# Side-chain replacements in a minibinder for a Bifidobacterium cytosolic protein

The binder covers a surface of short strands and loops near the N-terminus of its target, a cytosolic protein from Bifidobacterium. This surface offers backbone groups for hydrogen bonding alongside hydrophobic and polar side chains. All structures and binding effects here are model predictions, and experiments might show otherwise.

Target sequence, possibly one domain of the protein: MEASLVDGCAFGAVQANAAKIVGAEVRGCRIDYLNCRDAVCRDLVFRDCTIGEFDGNDARLSRVAFIDTDVAVLSLRHAVCADVDLRGARLHEIRGGDSLKGTTMTIEQIADLAAVFARSLGIRTD

Starting binder, 65 residues: MSELEEFIEFVEEREGSFAIIMEDANGTRHLPIANDSENARRYLEEYAAKGLVPLSVRPLPEEDQ

Computed backbone of the complex, before any changes:
């Protein structure tokens, strides 16, 4: 386990756009906006965090996990994921739900987000 | 030498990525992640120009090959 990048902090914004992050843990933090657009992240763990928006559009994410972490909005439009474990995340909205290849979710998470996935597939419910 | 100038000197003496913590007048913190020393210097200067104060700069682990 790598040493914590940050621990017990509150941030209005974390700017990691186009950043390369390898072997990091974010623990006990509140982050209003996490900008990971175009980032390359590997071996990254979020533990006991609250994230307003995780903006992972166009990111490459491998071996990323969320443990006991709220993520109100997860954006993965055009992202490339490998071994992204979402099972420990409390998710309310996913943008780019057609880019979830390489992620793992629980059955309960999928059921809770069914309308989101239906919309991303072009399924109408009106 | 100001704290800003000390942090700039710190990043210019090193290679690799950096995590920078800046704080505004309301106590709200920002965490820019820089990929190299030039990017880190730019973040420090840009945030300082907006009135934020640098609290820390820490080098990040490099990718294994």
């Amino acid at each position: 386990m790598e040493a914590s990048l940050v621990d017990g902090c509150a941030f209005g914004a974390v700017q990691a756009n186009a950043a390369k992050i390898v072997g990091a843990e974010v623990r006990g933090c509140r982050i209003d906006y996490l900008n990971c657009r175009d980032a390359v992240c590997r071996d990254l763990v979020f533990r006991d965090c609250t994230i307003g928006e995780f903006d992972g559009n166009d990111a490459r994410l491998s071996r990323v996990a969320f443990i006991d972490t709220d993520v109100a909005v997860l954006s993965l439009r055009h992202a490339v994921c490998a071994d992204v474990d979402l099972r420990g995340a409390r998710l309310h909205e996913i943008r780019g739900g057609d880019s979830l290849k390489g992620t793992t979710m629980t059955i309960e998470q999928i059921a809770d987000l069914a309308a989101v996935f239906a919309r991303s597939l072009g399924i109408r419910t009106d | 030498m100001s704290e800003l100038e000390e942090f700039i000197e710190f990043v210019e003496e090193r290679e690799g990525s950096f995590a920078i913590i800046m704080e505004d007048a309301n106590g709200t913190r920002h965490l820019p992640i820089a990929n190299d020393s030039e990017n880190a210097r730019r973040y420090l200067e840009e945030y300082a120009a907006k009135g934020l104060v640098p609290l820390s700069v820490r080098p990040l682990p490099e990718e294994d090959q």

The binder's second strand pairs with the backbone of target Gly12, Ala13 and Gln15. Each round makes replacements in the current lead, the best binder so far, and is compared with it.

## Round 1: p.His30Gln/p.Leu31Asp

In the binder's second strand, His30 grazes target Phe11 and Ala13, while binder Leu31 rests against target Val6, Phe11 and Val14. Once both replacements are made, the predicted interaction is undermined, and they are dropped.

No reliable binding arrangement emerges. Burying a charged aspartate in a hydrophobic patch is a likely cost, though Gln30 may contribute.

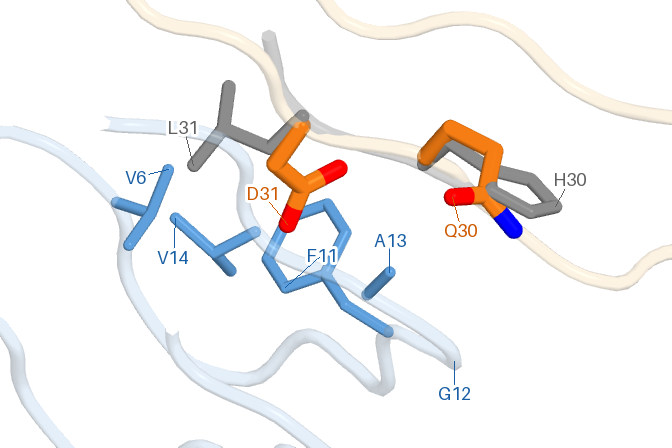
Replacements p.His30Gln/p.Leu31Asp overlaid on the earlier pose, with old side chains gray, new ones orange, and target Val6, Phe11, Gly12, Ala13 and Val14 blue. In every panel, a dashed line is a polar contact in that particular model; the text follows the consensus of the predictions, so the two can differ.

## Round 2: p.Arg29Glu/p.Asn35Met

Binder Arg29, in the second strand, lies against target Phe11. The binder's loop residue Asn35 touches target Ala19 and hydrogen-bonds to the backbone of target Ala18 and Lys20. The model reports impaired binding, so the lead stands.

The variant cannot be placed confidently. Methionine lacks asparagine's hydrogen-bonding amide, which may explain the loss.

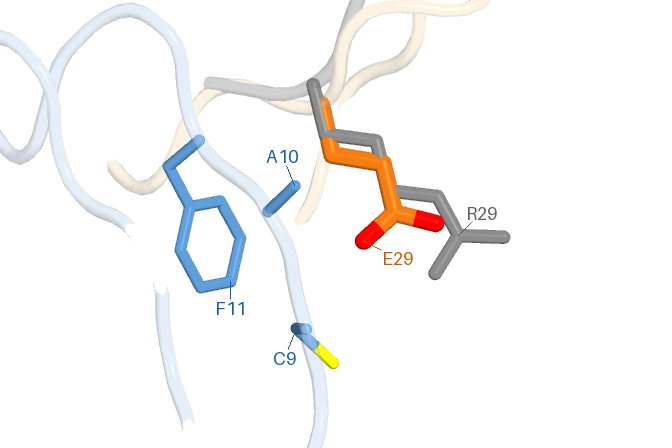
Replacement p.Arg29Glu overlaid on the earlier pose, beside target Cys9, Ala10 and Phe11.

## Round 3: p.Ile21Leu/p.Ile33His

Binder Ile21, in the first strand, touches target Phe11; binder Ile33, in the second, meets target Gln15, Ala16 and Ala19. This variant's predicted binding is weaker than the current lead's, and it is set aside.

Its placement is uncertain. Polar histidine may suit the alanine surface poorly, or leucine's different branching may disturb packing.

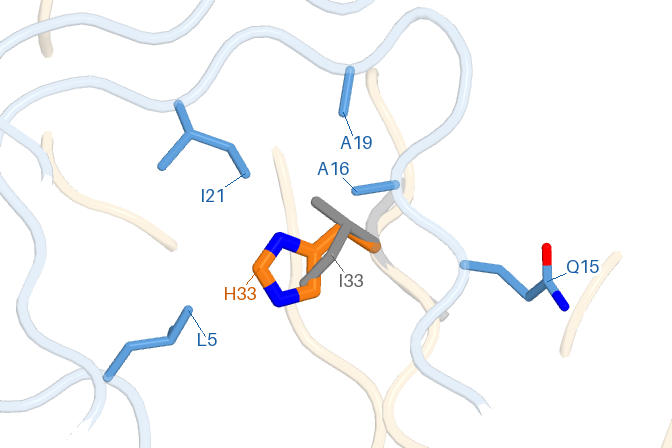
Replacement p.Ile33His overlaid on the earlier pose, among target Leu5, Gln15, Ala16, Ala19 and Ile21.

## Round 4: p.Tyr47Ser

Tyr47, in the binder's second helix, only brushes target Gln15. Once it becomes serine, the modelled interaction is weakened, so tyrosine stays.

There is no dependable pose, and so faint a contact does not explain the loss. The ring may support the binder's own fold.

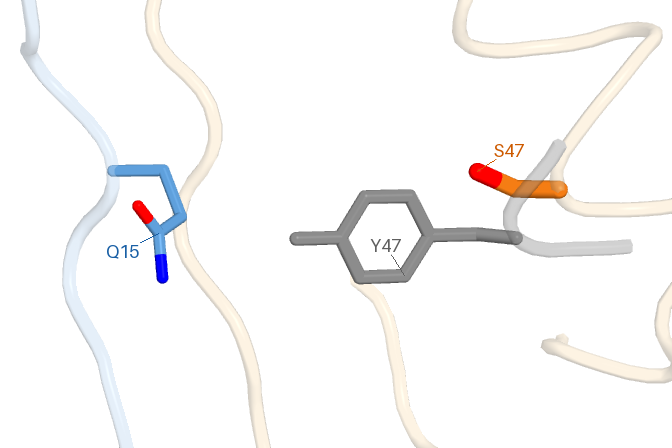
Replacement p.Tyr47Ser near target Gln15.

## Round 5: p.Leu31Trp/p.Tyr43Thr

Binder Leu31 sits on the hydrophobic patch, and Tyr43, in the binder's second helix, skims target Gln15 and Asn17. The prediction for this pair is impaired binding, and neither replacement is kept.

The model finds no convincing complex. Tryptophan may be too bulky, but its effect cannot be separated from losing the tyrosine.

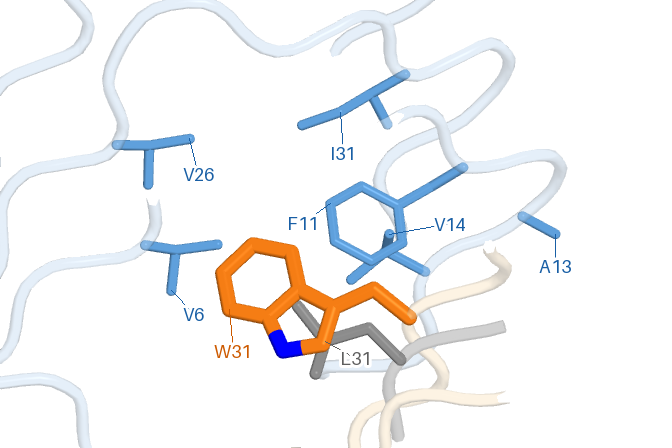
Replacement p.Leu31Trp with target Val6, Phe11, Ala13, Val14, Val26 and Ile31.

## Round 6: p.Arg29Glu/p.Pro32Phe

Binder Arg29 contacts target Phe11, while Pro32, on the same binder strand, scarcely reaches target Gln15. This variant's predicted binding is far stronger than the current lead's, and it takes over as lead.

Binder Glu29 retains the contact with target Phe11 and the backbone bond to target Gly12. Binder Phe32 and Tyr43 now press against target Gln15, and Tyr43 hydrogen-bonds to target Asn17. The binder's C-terminal region loses contacts, including its Glu63 salt bridge to target Arg42. Phenylalanine probably suits a strand better than proline and offers the glutamine a broad face, though this round isolates neither replacement.

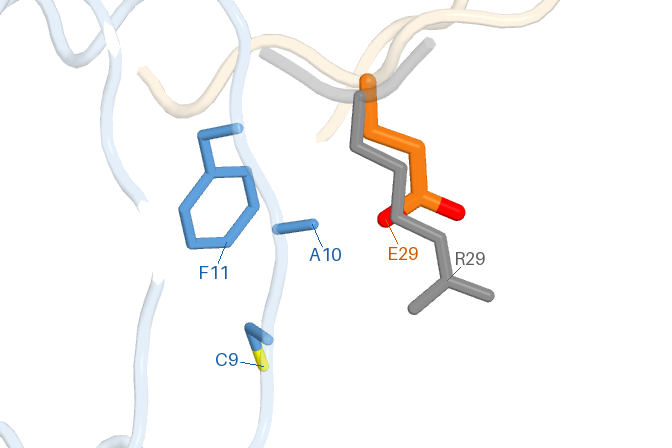
Replacement p.Arg29Glu beside target Cys9, Ala10 and Phe11.

## Round 7: p.Asn35Leu/p.Tyr43His

Binder Asn35 bonds to the target backbone at Ala18 and Lys20, and binder Tyr43 engages target Gln15 and Asn17. Once both are replaced, the predicted interaction is severely undermined, and the lead is unchanged.

No trustworthy pose results. Leucine's side chain cannot hydrogen-bond and histidine has a shorter reach than tyrosine, so either could be responsible.

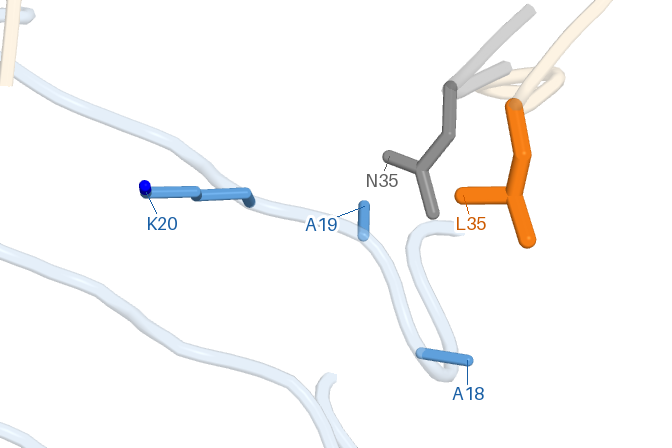
Replacement p.Asn35Leu by target Ala18, Ala19 and Lys20.

## Round 8: p.Phe32Thr

Binder Phe32 lies against target Gln15. The model reports greatly impaired binding for threonine, so phenylalanine stays.

Binder Thr32 still touches that glutamine, and binder His30 and Arg58 gain bonds to the target backbone. However, binder Tyr43 loses target Gln15 and Asn17, suggesting that the phenylalanine ring helps position the tyrosine.

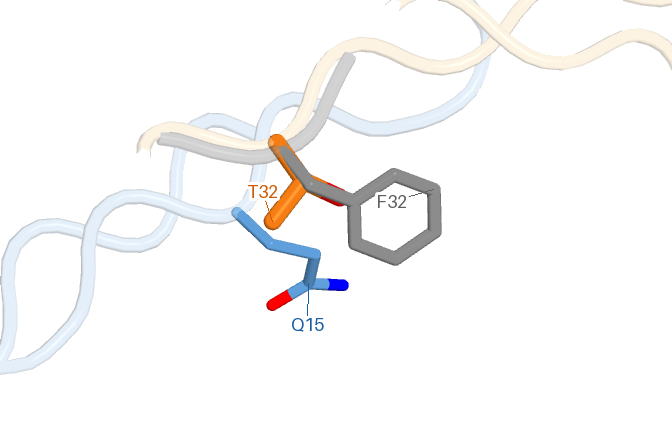
Replacement p.Phe32Thr against target Gln15.

## Round 9: p.Glu63Asn

Glu63, in the binder's tail, lightly touches target Met1 and Glu2. The asparagine variant's predicted binding is on par with that of the current lead, which is retained.

Binder Asn63 settles against target Glu2, but contact between chain ends, which are often mobile, probably adds little.

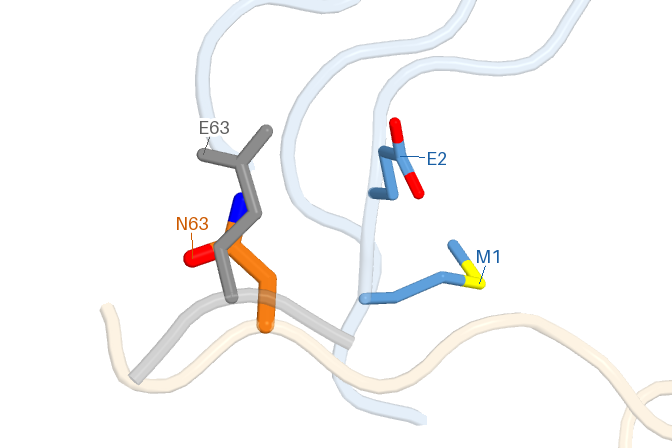
Replacement p.Glu63Asn near target Met1 and Glu2.

## Round 10: p.Phe32Gln

Binder Phe32 shares target Gln15 with binder Tyr43. Once glutamine replaces the phenylalanine, the computed interaction is undermined, and the variant is dropped.

Binder Gln32 touches target Gln15 and bonds to its backbone, while binder His30 and Arg58 gain bonds as in round 8. Yet binder Tyr43 again disengages, so extra hydrogen bonds apparently do not make up for the aromatic pair's packing.

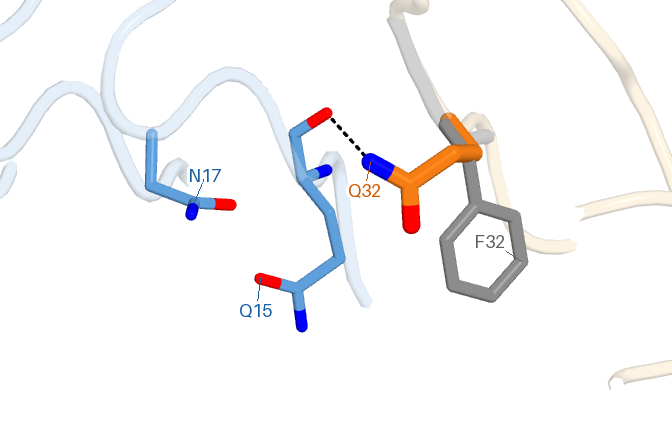
Replacement p.Phe32Gln with target Gln15 and Asn17.

## Round 11: p.Leu31Ser/p.Tyr47Thr

Binder Leu31 covers target Phe11 and Val14, and binder Tyr47 grazes target Gln15. The model predicts sharply impaired binding, so the lead stands.

The bound position is unresolved. Small, polar serine probably leaves the hydrophobic patch uncovered, and round 4 suggests that losing the tyrosine also costs something.

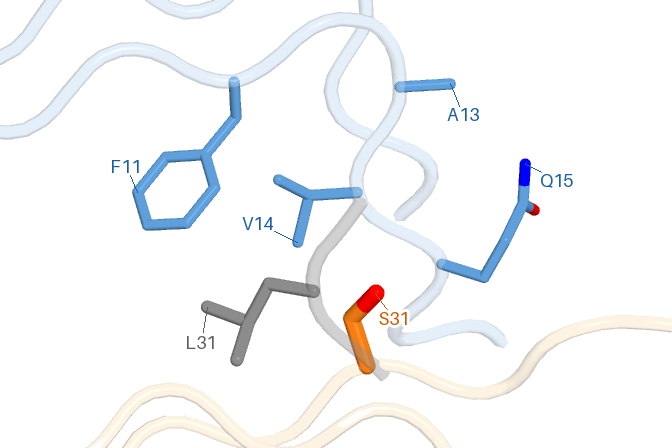
Replacement p.Leu31Ser with target Phe11, Ala13, Val14 and Gln15.

## Round 12: p.Glu63Asp

Binder Glu63 has only glancing contact with target Met1 and Glu2. The aspartate variant's expected binding is about level with the current lead's, and it is not adopted.

Binder Asp63 sits near the like charge of target Glu2, while binder Leu60 picks up target Met1. These effects may cancel, or both may be minor.

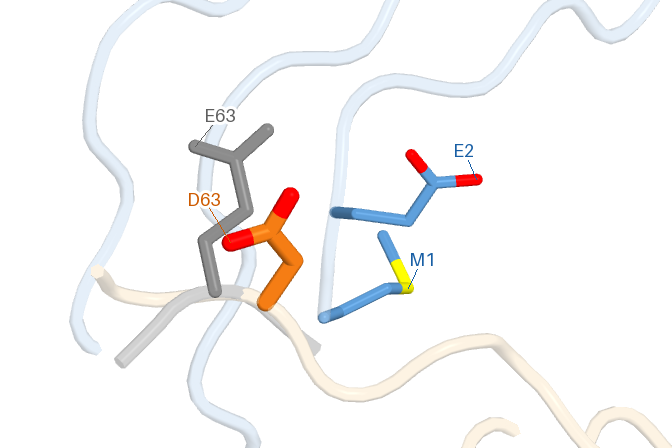
Replacement p.Glu63Asp near target Met1 and Glu2.

## Round 13: p.Leu31Phe/p.Tyr43Leu

Binder Leu31 meets target Phe11 and Val14; binder Tyr43 meets target Gln15 and Asn17. Once these replacements are made, the modelled interaction is greatly weakened, and both are discarded.

No pose is convincing. Phenylalanine may crowd the patch, while leucine lacks the tyrosine's ring and hydroxyl.

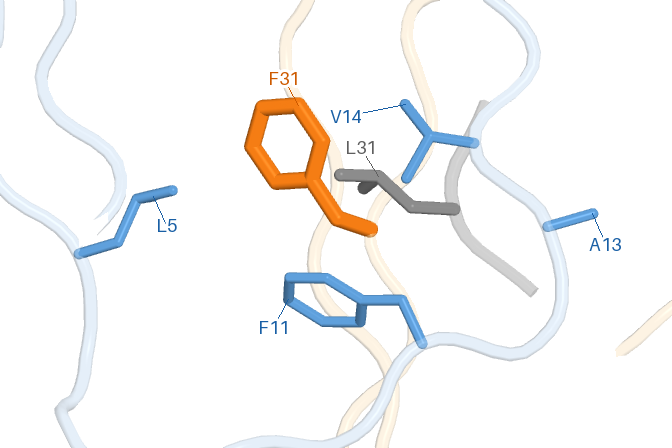
Replacement p.Leu31Phe among target Leu5, Phe11, Ala13 and Val14.

## Round 14: p.Leu31Ile/p.Tyr43Ala

Binder Leu31 again starts on target Phe11 and Val14, and binder Tyr43 on target Gln15 and Asn17. The model's verdict is heavily impaired binding, leaving the lead in place.

The complex is poorly defined. Isoleucine preserves size and hydrophobicity, so truncating the tyrosine seems the likelier cause, although altered branching could matter too.

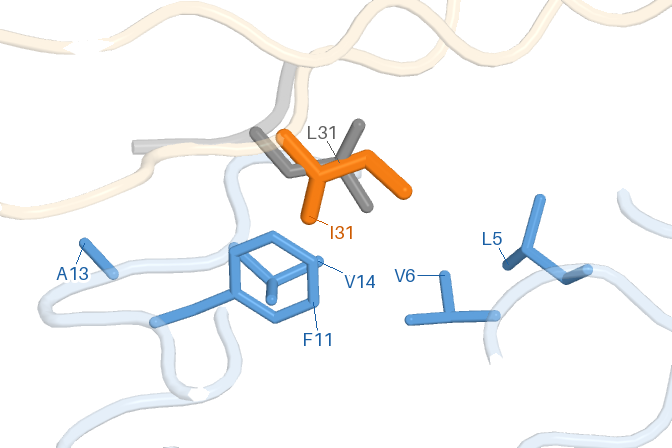
Replacement p.Leu31Ile among target Leu5, Val6, Phe11, Ala13 and Val14.

## Round 15: p.Asn35Gln

Binder Asn35 bridges the backbone of target Ala18 and Lys20. The glutamine variant's predicted binding is weaker than the current lead's, so asparagine stays.

Binder Gln35 keeps its contacts with target Ala19 and Lys20 but loses the bond to Ala18. The extra methylene probably moves the amide out of register with this loop.

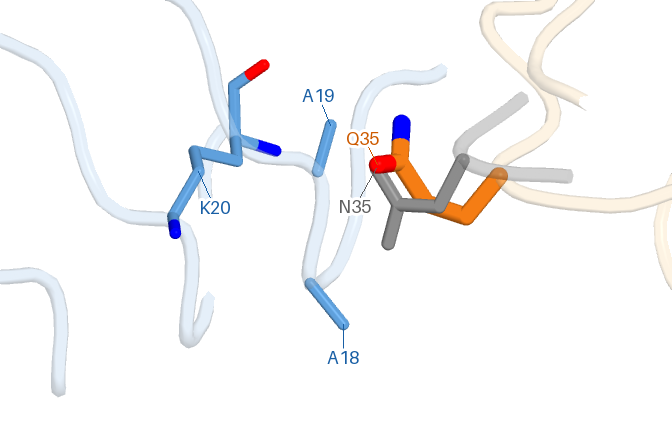
Replacement p.Asn35Gln by target Ala18, Ala19 and Lys20.

## Round 16: p.Pro61Tyr

Pro61, in the binder's tail, just brushes target Glu2 and Ser4. Once it becomes tyrosine, the predicted interaction is strengthened, and this variant becomes the current lead.

Binder Tyr61 rests on target Ser4. Its larger side chain plausibly spans a gap that proline leaves open.

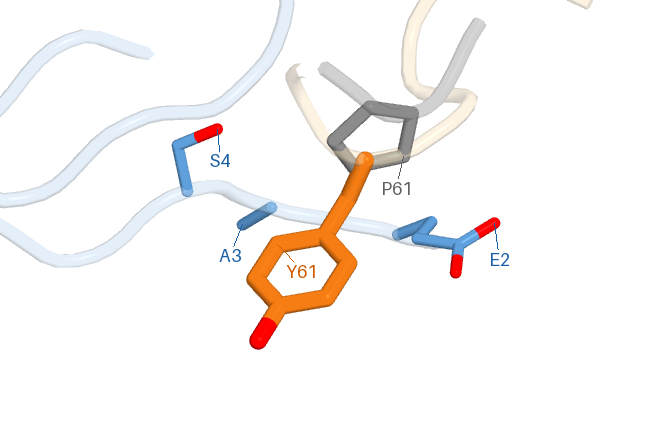
Replacement p.Pro61Tyr beside target Glu2, Ala3 and Ser4.

## Round 17: p.Tyr61Gly/p.Glu63Ala

Binder Tyr61 touches target Ser4, while binder Glu63 now has no lasting target contact. The model reports impaired binding, and the lead is kept.

Neither new residue holds on to the target, although binder His30 gains contact with target Ala13. Losing the ring is the likelier cause, since earlier replacements at binder position 63 make little difference.

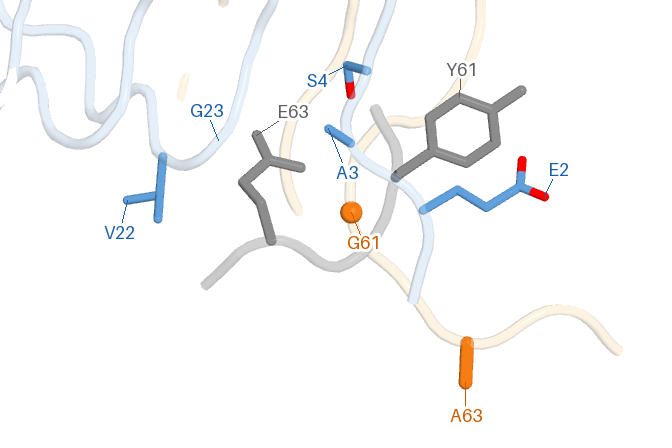
Replacements p.Tyr61Gly/p.Glu63Ala with target Glu2, Ala3, Ser4, Val22 and Gly23.

## The final design

The best design is that of round 16, carrying p.Arg29Glu/p.Pro32Phe/p.Pro61Tyr. Its predicted binding is far stronger than the starting binder's, and its interface is modelled with confidence.

Final sequence: MSELEEFIEFVEEREGSFAIIMEDANGTEHLFIANDSENARRYLEEYAAKGLVPLSVRPLYEEDQ

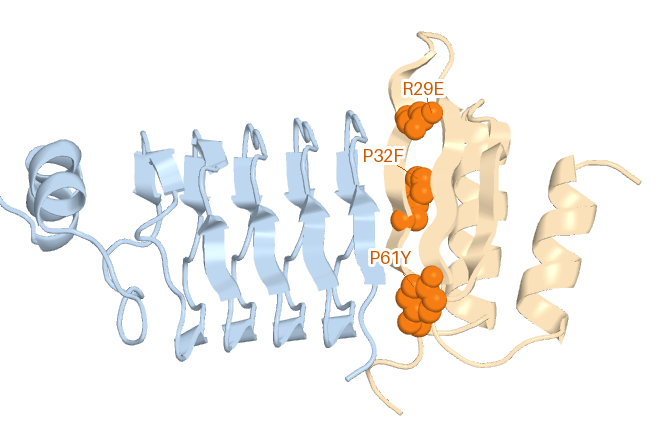
The whole final complex, with the target pale blue, the binder pale orange and side chains that differ from the start as orange spheres.

## What this target wants from a binder

The predictions favor a binder strand whose residues 29, 31 and 33 pair with the backbone of target Gly12, Ala13 and Gln15. Medium-sized aliphatic side chains accompany it: binder Ile21 and Leu31 at the patch around target Phe11, and binder Ile33 against target Ala16, Ala19 and Ile21. Every variant altering these three fares worse, though always with a second replacement present. Binder Glu29 is compatible with this interface, but its own benefit is untested.

Around target Gln15, the model favors aromatic rings at binder Phe32 and Tyr43, with Tyr47 retained nearby. It prefers the short amide of binder Asn35 for the target's Ala18 to Lys20 loop, and binder Tyr61 against target Ser4. Binder position 63 tolerates glutamate, aspartate or asparagine.

The predictions argue against threonine or glutamine at binder position 32, a longer or nonpolar side chain at 35, departures from leucine at 31, and removing the tyrosines at 43, 47 and 61.